# Minibinder design against Sediminitomix flava glyoxalase

Target, a glyoxalase from Sediminitomix flava (possibly one domain of it): MLDQRESIRPEIPRAVVRSNMTEAEQFQNKTLRPIAKMQHSLLIAVFQDYLEKKKHVVYHLSEKIFNEYLENTFAKDIAFRSHLKGLIIGHFTMEEYSFYISNNSEINKRITNLLKERLRSSREEFVK

Starting binder, 73 residues: SRQRAEFKRILAMLPDTPEGREEEDHLRFMFRLFEKAIAEKKEAGASEAAIEKVERLQDQFLAEMEKKVRKDQ

Here is the predicted structure of the unmutated complex.
């Protein structure tokens, strides 16, 4: 029987799981990508609110400059990074969480990269 | 430039504490980000009005930073 957390996740046709992938790659495609897609609108809203509270200095930035802002923000604002990671980790099953804590460093890097990629590709939601 | 003079003035107001050094890093990063954005628009031949919009955002950022620094004093 599927865990109820898993049953609500979207399918990602291109996120296939193959035997020649590392366990971390398999976890990313099976667990992280579906959760990140499910949380998409919420992630956008959280970042919009973050920018609003910081007084919205990113208007009119080119893609290159926006990406510099994103990289710096994720690197320096630990509270913000942890908040967004929680939106992903909070959807793990207990089995997924056990794998996560056993592979903490690698999975944290993958979560962070997925979050940044999703916000970067949605730049139009944050700039004019 | 006027914005660079204002930036240096605000930098001089920051306390020599761990919190002040973090704020200095943030101020330097954001100011350089705005300088890069303005330079990009000038190089692309953007209108004076488009460049002025980014300069006004830079001014707004500096004003907010000074307000924060004064509040913390």
């Amino acid at each position: 029987m599927l865990d109820q957390r898993e049953s609500i996740r979207p399918e990602i046709p291109r996120a296939v799981v193959r035997s020649n992938m590392t366990e971390a790659e398999q976890f990313q495609n099976k667990t992280l990508r579906p959760i990140a897609k499910m949380q998409h609108s919420l992630l956008i809203a959280v970042f919009q609110d973050y920018l609003e509270k910081k007084k919205h200095v990113v208007y009119h930035l080119s893609e290159k400059i926006f990406n510099e802002y994103l990289e710096n923000t994720f690197a320096k604002d630990i509270a913000f990074r942890s908040h967004l990671k929680g939106l992903i980790i909070g959807h793990f099953t207990m089995e997924e969480y056990s794998f996560y804590i056993s592979n903490n460093s690698e999975i944290n890097k993958r979560i962070t990269n997925l979050l940044k990629e999703r916000l970067r590709s949605s730049r139009e939601e944050f700039v004019k | 430039s006027r914005q660079r003079a204002e930036f240096k003035r605000i930098l001089a107001m920051l306390p020599d504490t761990p919190e002040g050094r973090e704020e200095e890093d943030h101020l330097r990063f954001m100011f350089r980000l705005f300088e890069k954005a303005i330079a990009e628009k000038k190089e692309a031949g953007a209108s004076e009005a488009a460049i002025e919009k980014v300069e006004r955002l830079q001014d707004q950022f500096l004003a907010e930073m000074e307000k924060k620094v004064r509040k913390d004093q």

The site runs from target Lys54 to Asn72, a loop followed by a helix. In the starting design, the binder's second helix lays Phe29, Met30 and Leu33 on target Tyr69 and its neighbors, while its third helix reaches the loop. All structures and binding outcomes here are computer predictions, not measurements. Each round changes the binder of the incumbent, the best design so far, and is compared with it.

Round 1. Together, p.Lys36Arg and p.Lys41Gln are predicted to be deleterious. Binder Arg36 keeps lysine's salt bridge to target Glu68 and its packing on Ile65, but brings its positive charge near target Lys64. Binder Gln41 rests on target His60, which lysine only grazed. Charge repulsion may contribute, though neither change is tested alone.

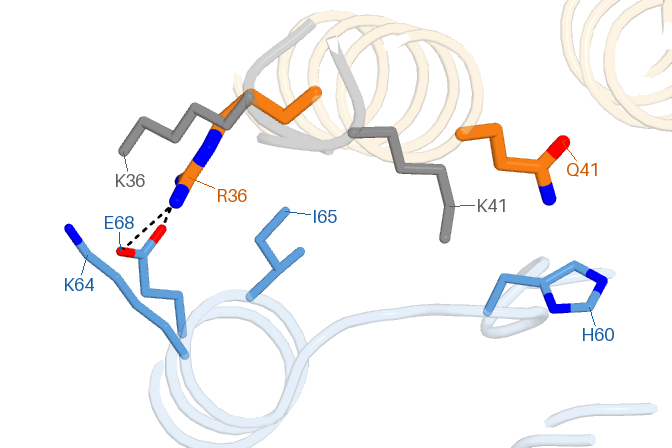
Changes p.Lys36Arg and p.Lys41Gln beside target His60, Lys64, Ile65 and Glu68, with old side chains gray, new ones orange and target residues blue. The close-ups each come from a single predicted structure, whose polar contacts are dashed; the discussion ignores those that don't recur across predictions.

Round 2. With p.Lys41Arg, predicted affinity falls. The original lysine, on the second helix, only brushes target His60, and the variant cannot be placed with confidence. The contacts do not explain the cost of this conservative swap.

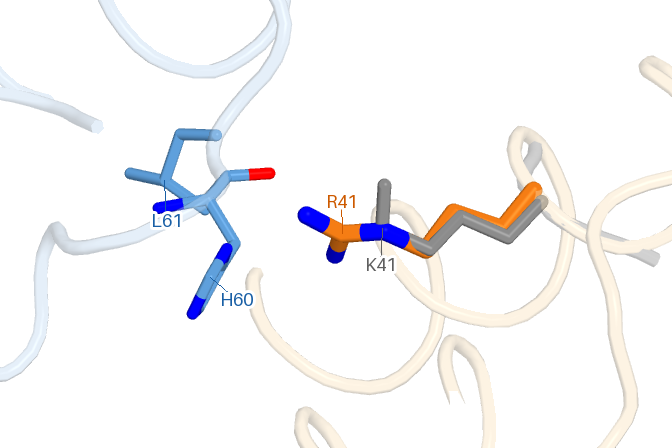
Change p.Lys41Arg, laid onto the earlier design's pose, near target His60 and Leu61.

Round 3. The change p.Glu40Met is expected to reduce affinity. Binder Glu40, on the second helix, hydrogen-bonds to target Ser62 and lies against Ile65. Methionine packs on target Lys64 and Ile65 but loses the hydrogen bond, suggesting that nonpolar contact is a poor substitute here.

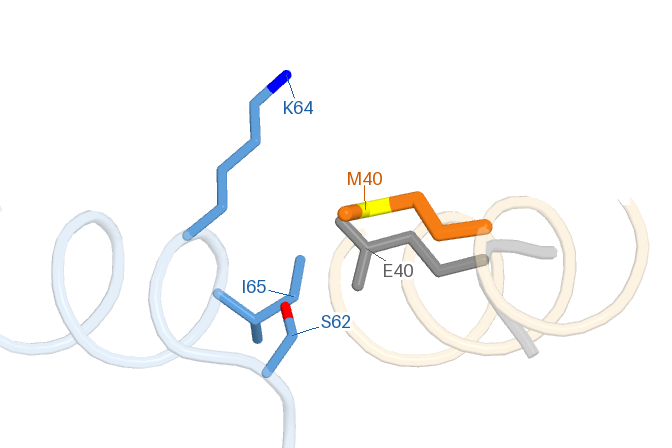
Change p.Glu40Met with target Ser62, Lys64 and Ile65.

Round 4. Predicted affinity falls sharply with p.Glu40Arg. No reliable pose emerges. Arginine removes the carboxylate that accepts a hydrogen bond from target Ser62, and a positive charge plausibly sits badly so near target Lys64.

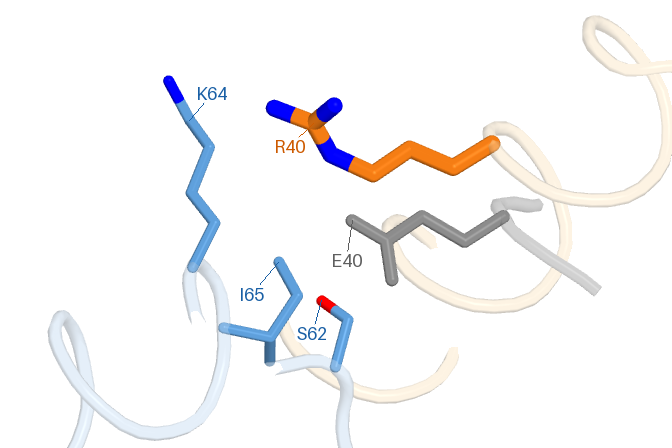
Change p.Glu40Arg with target Ser62, Lys64 and Ile65.

Round 5. The pair p.Leu57Val and p.Phe61Tyr is predicted to be strongly beneficial. On the third helix, binder Leu57 lay against target Tyr59, whereas the shorter valine meets target Val57. Binder Tyr61 packs on target His56, where phenylalanine had no consistent contact. Binder Lys53 and Val54 also reach target His60. The helix appears to fit the loop better, although the credit cannot be divided. Both changes enter the incumbent.

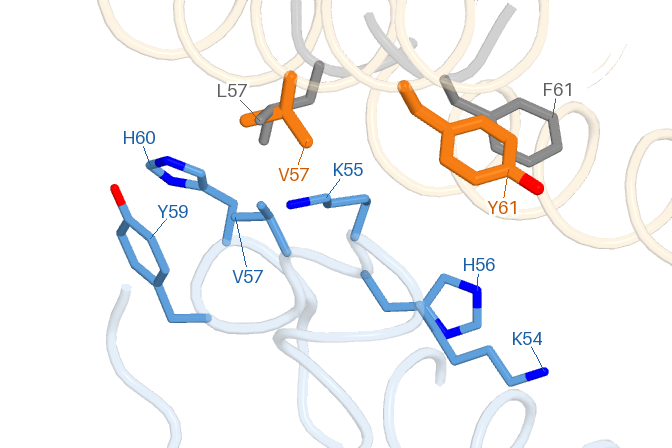
Changes p.Leu57Val and p.Phe61Tyr with target Lys54, Lys55, His56, Val57, Tyr59 and His60.

Round 6. Combining p.His26Leu with p.Lys36Tyr is expected to reduce affinity greatly. Binder His26, on the second helix, had no lasting contact, while Lys36 paired with target Glu68. The variant's placement is uncertain, so a poor fit for the bulky tyrosine is only a possibility.

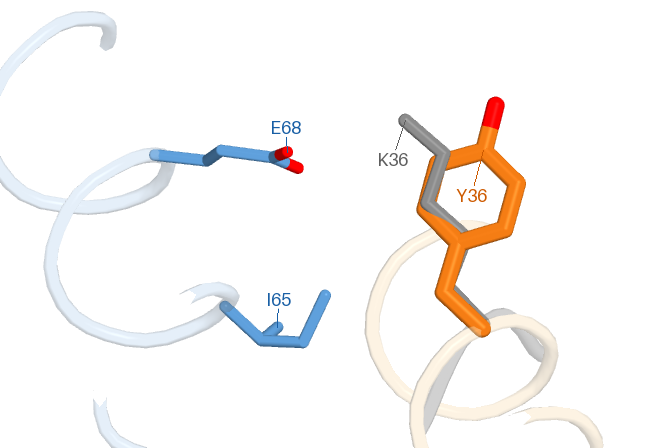
Change p.Lys36Tyr with target Ile65 and Glu68.

Round 7. The change p.Glu40Tyr is predicted to be strongly deleterious. The ring lies on target Lys64, giving up glutamate's hydrogen bond to Ser62 and its contact with Ile65. Some contacts appear elsewhere, but binder Val54 leaves target His60 and binder Glu64 leaves target Lys55. Every replacement of Glu40 fares worse, which points to the value of its carboxylate.

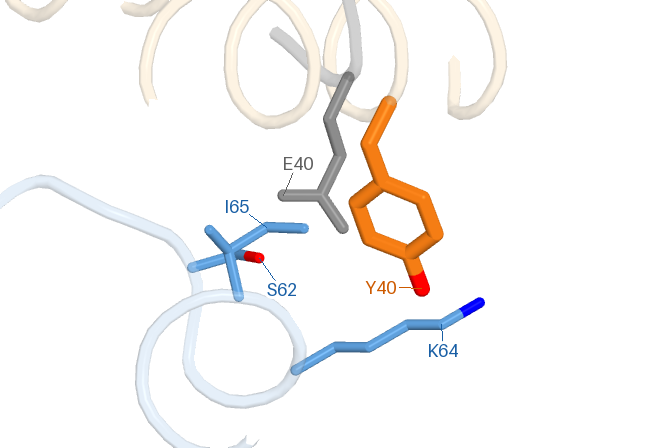
Change p.Glu40Tyr with target Ser62, Lys64 and Ile65.

Round 8. With p.Phe29Ala and p.Glu64Arg, predicted affinity drops steeply. Binder Phe29 covered target Tyr69 and Asn72, and binder Glu64, on the third helix, lay against target Lys55. The variant has no dependable pose. Either removing the ring or putting a positive charge beside a lysine could be responsible.

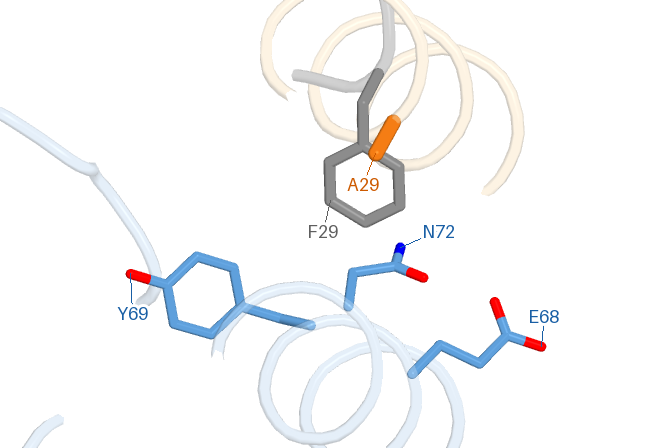
Change p.Phe29Ala with target Glu68, Tyr69 and Asn72.

Round 9. The change p.Phe34Tyr is expected to enhance affinity. In the incumbent, this second-helix phenylalanine hardly reaches target Val57. Tyrosine hydrogen-bonds to that residue's backbone and packs on target Leu61. Loops often leave backbone groups free, and the added hydroxyl appears to find one while the ring supplies nonpolar contact. Tyr34 is carried forward.

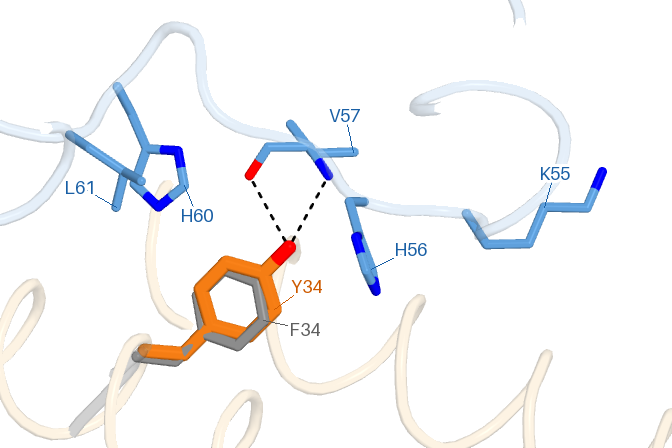
Change p.Phe34Tyr with target Lys55, His56, Val57, His60 and Leu61.

Round 10. Predicted affinity falls with p.Phe29Asn and p.Lys36Val. Binder Asn29 hydrogen-bonds to target Asn72 but loses the ring's packing on Glu68 and Tyr69. Binder Val36 touches target Ile65 instead of pairing with Glu68. Binder His26 gains contacts with target Lys54 and Asp77, while binder Glu22 comes near the like-charged Asp77. Lost aromatic packing is a plausible cause, but it is not isolated.

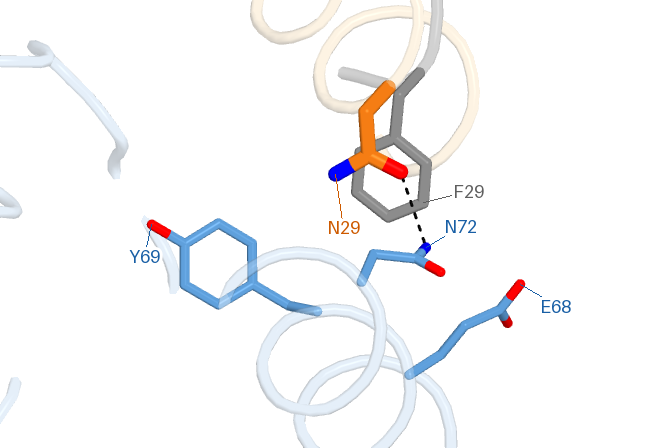
Change p.Phe29Asn with target Glu68, Tyr69 and Asn72.

Round 11. The change p.His26Glu is predicted to be beneficial. Histidine had no stable partner, but glutamate forms a salt bridge with target Lys54 and both hydrogen-bonds to and packs on His56. Binder Tyr61 also regains contact with target His56. The gain probably comes from engaging this end of the loop, and Glu26 joins the incumbent.

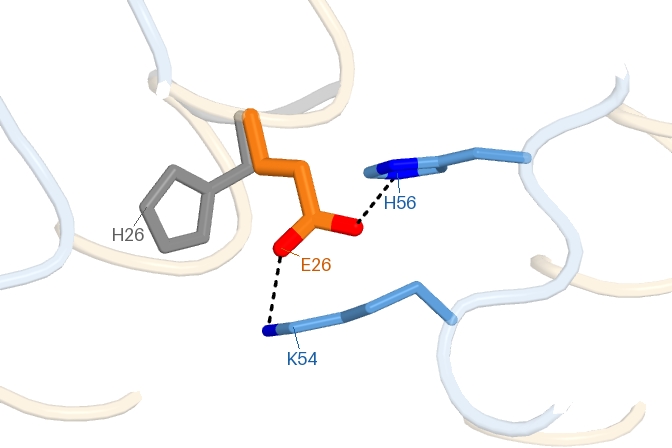
Change p.His26Glu with target Lys54 and His56.

Round 12. Together, p.Leu33Phe and p.Glu64Gln are expected to reduce affinity substantially. Binder Phe33 keeps leucine's contacts with target Ile65 and Tyr69 and adds Val58 and Leu61. Binder Gln64 stays on target Lys55, now without a complementary charge. Despite some gains elsewhere, binder Tyr34, Lys53 and Tyr61 lose their packing on target Leu61, His60 and His56, respectively. The larger ring may displace the loop contacts, though the lost charge could also matter.

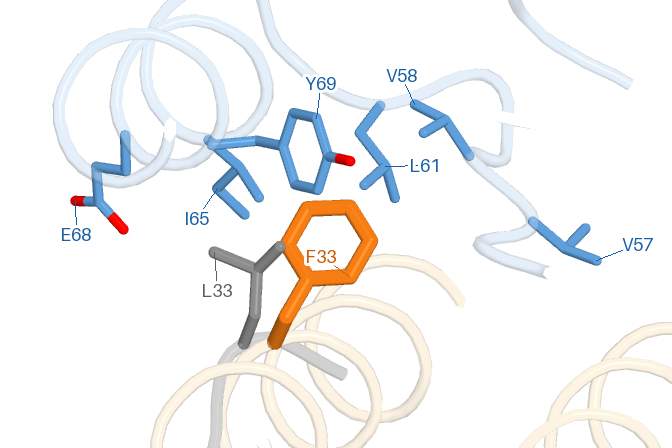
Change p.Leu33Phe with target Val57, Val58, Leu61, Ile65, Glu68 and Tyr69.

Round 13. With p.Leu33Arg, predicted affinity declines. Arginine keeps the contact with target Ile65 and forms a salt bridge to Glu68, but leaves Tyr69. Binder Lys36 also ends up near the positive target Lys64. The new ion pair apparently does not repay the loss of leucine's fit on this nonpolar patch.

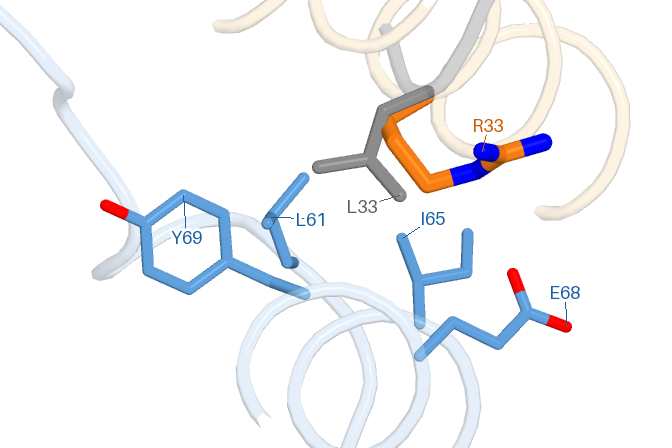
Change p.Leu33Arg with target Leu61, Ile65, Glu68 and Tyr69.

Round 14. The change p.Lys36Met is predicted to be neutral. The salt bridge to target Glu68 gives way to packing on Ile65, so the bridge seems dispensable when a flexible nonpolar chain takes its place. The incumbent keeps Lys36.

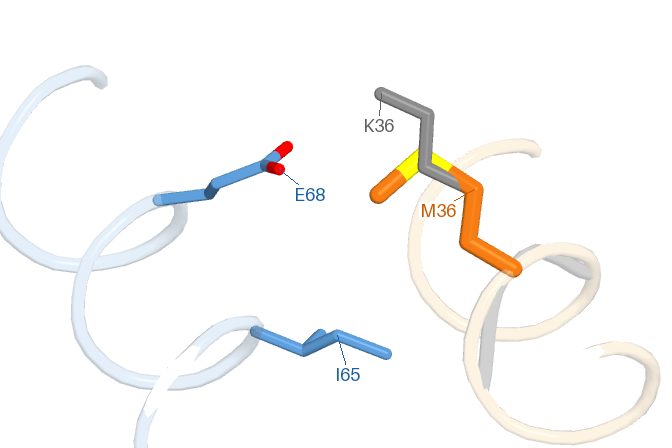
Change p.Lys36Met with target Ile65 and Glu68.

Round 15. Predicted affinity is essentially unchanged by p.Glu26Leu with p.Val54Ser. Binder Leu26 loses the salt bridge and hydrogen bond but still packs on target His56. Binder Ser54, like the valine, only skims target His60. That histidine loses binder Lys53 but gains binder Tyr34, Lys41 and Val57. These contacts may compensate, or packing on His56 may be much of what position 26 provides. The incumbent stands.

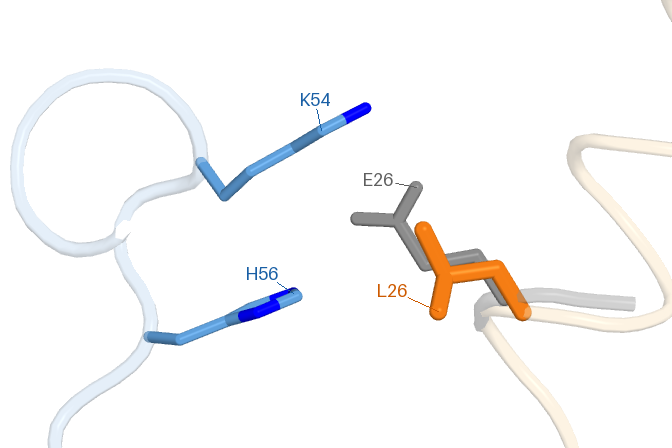
Change p.Glu26Leu with target Lys54 and His56.

Round 16. The change p.Tyr61Trp is expected to reduce affinity. Tyrosine packed on target His56, whereas tryptophan makes only glancing contact with Lys55 and His56. Binder Glu26 also loses its hydrogen bond and packing with that histidine. The larger ring seems to disturb an arrangement that both binder helices share.

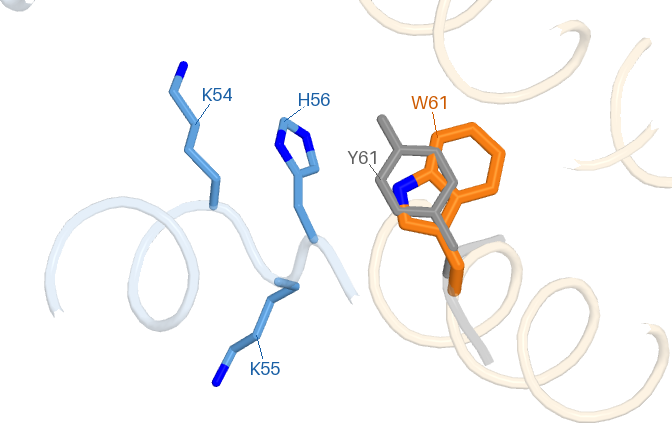
Change p.Tyr61Trp with target Lys54, Lys55 and His56.

The best design is the incumbent from round 11, carrying p.His26Glu, p.Phe34Tyr, p.Leu57Val and p.Phe61Tyr. Its predicted affinity is far above that of the starting binder, and its interface is modelled with confidence.

Final binder: SRQRAEFKRILAMLPDTPEGREEEDELRFMFRLYEKAIAEKKEAGASEAAIEKVERVQDQYLAEMEKKVRKDQ

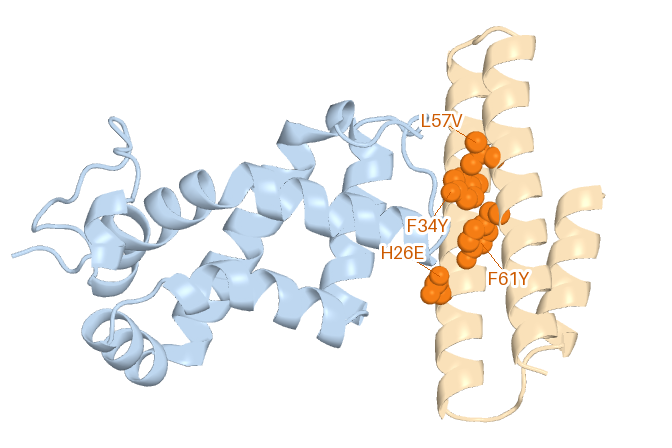
The whole final complex, with the target pale blue, the binder pale orange and side chains that differ from the start as orange spheres.

Against the target's helix, the predictions favor a nonpolar patch of binder Phe29, Met30 and Leu33 over target Tyr69 and Ile65. Leucine is preferred at 33, while the evidence for the ring at 29 comes only from paired changes, and Met30 is untested. Binder position 40 favors glutamate, hydrogen-bonded to target Ser62, and position 36 accepts lysine or methionine.

Along the loop, the predictions favor binder Tyr34 for its hydrogen bond to the backbone of target Val57, and binder Val57 and Tyr61 as a pair, packed on target Val57 and His56. Position 26 benefits from a side chain that reaches target His56. Glutamate does so and also pairs with target Lys54, though leucine is tolerated alongside binder Ser54. Binder Lys53 and Glu64 complete the interface, on target His60 and Lys55.

The predictions disfavor replacing binder Glu40, putting arginine at 33 or 41, and enlarging Tyr61 to tryptophan. Extra contacts or a new salt bridge are not expected to be enough when they come at the cost of the existing fit.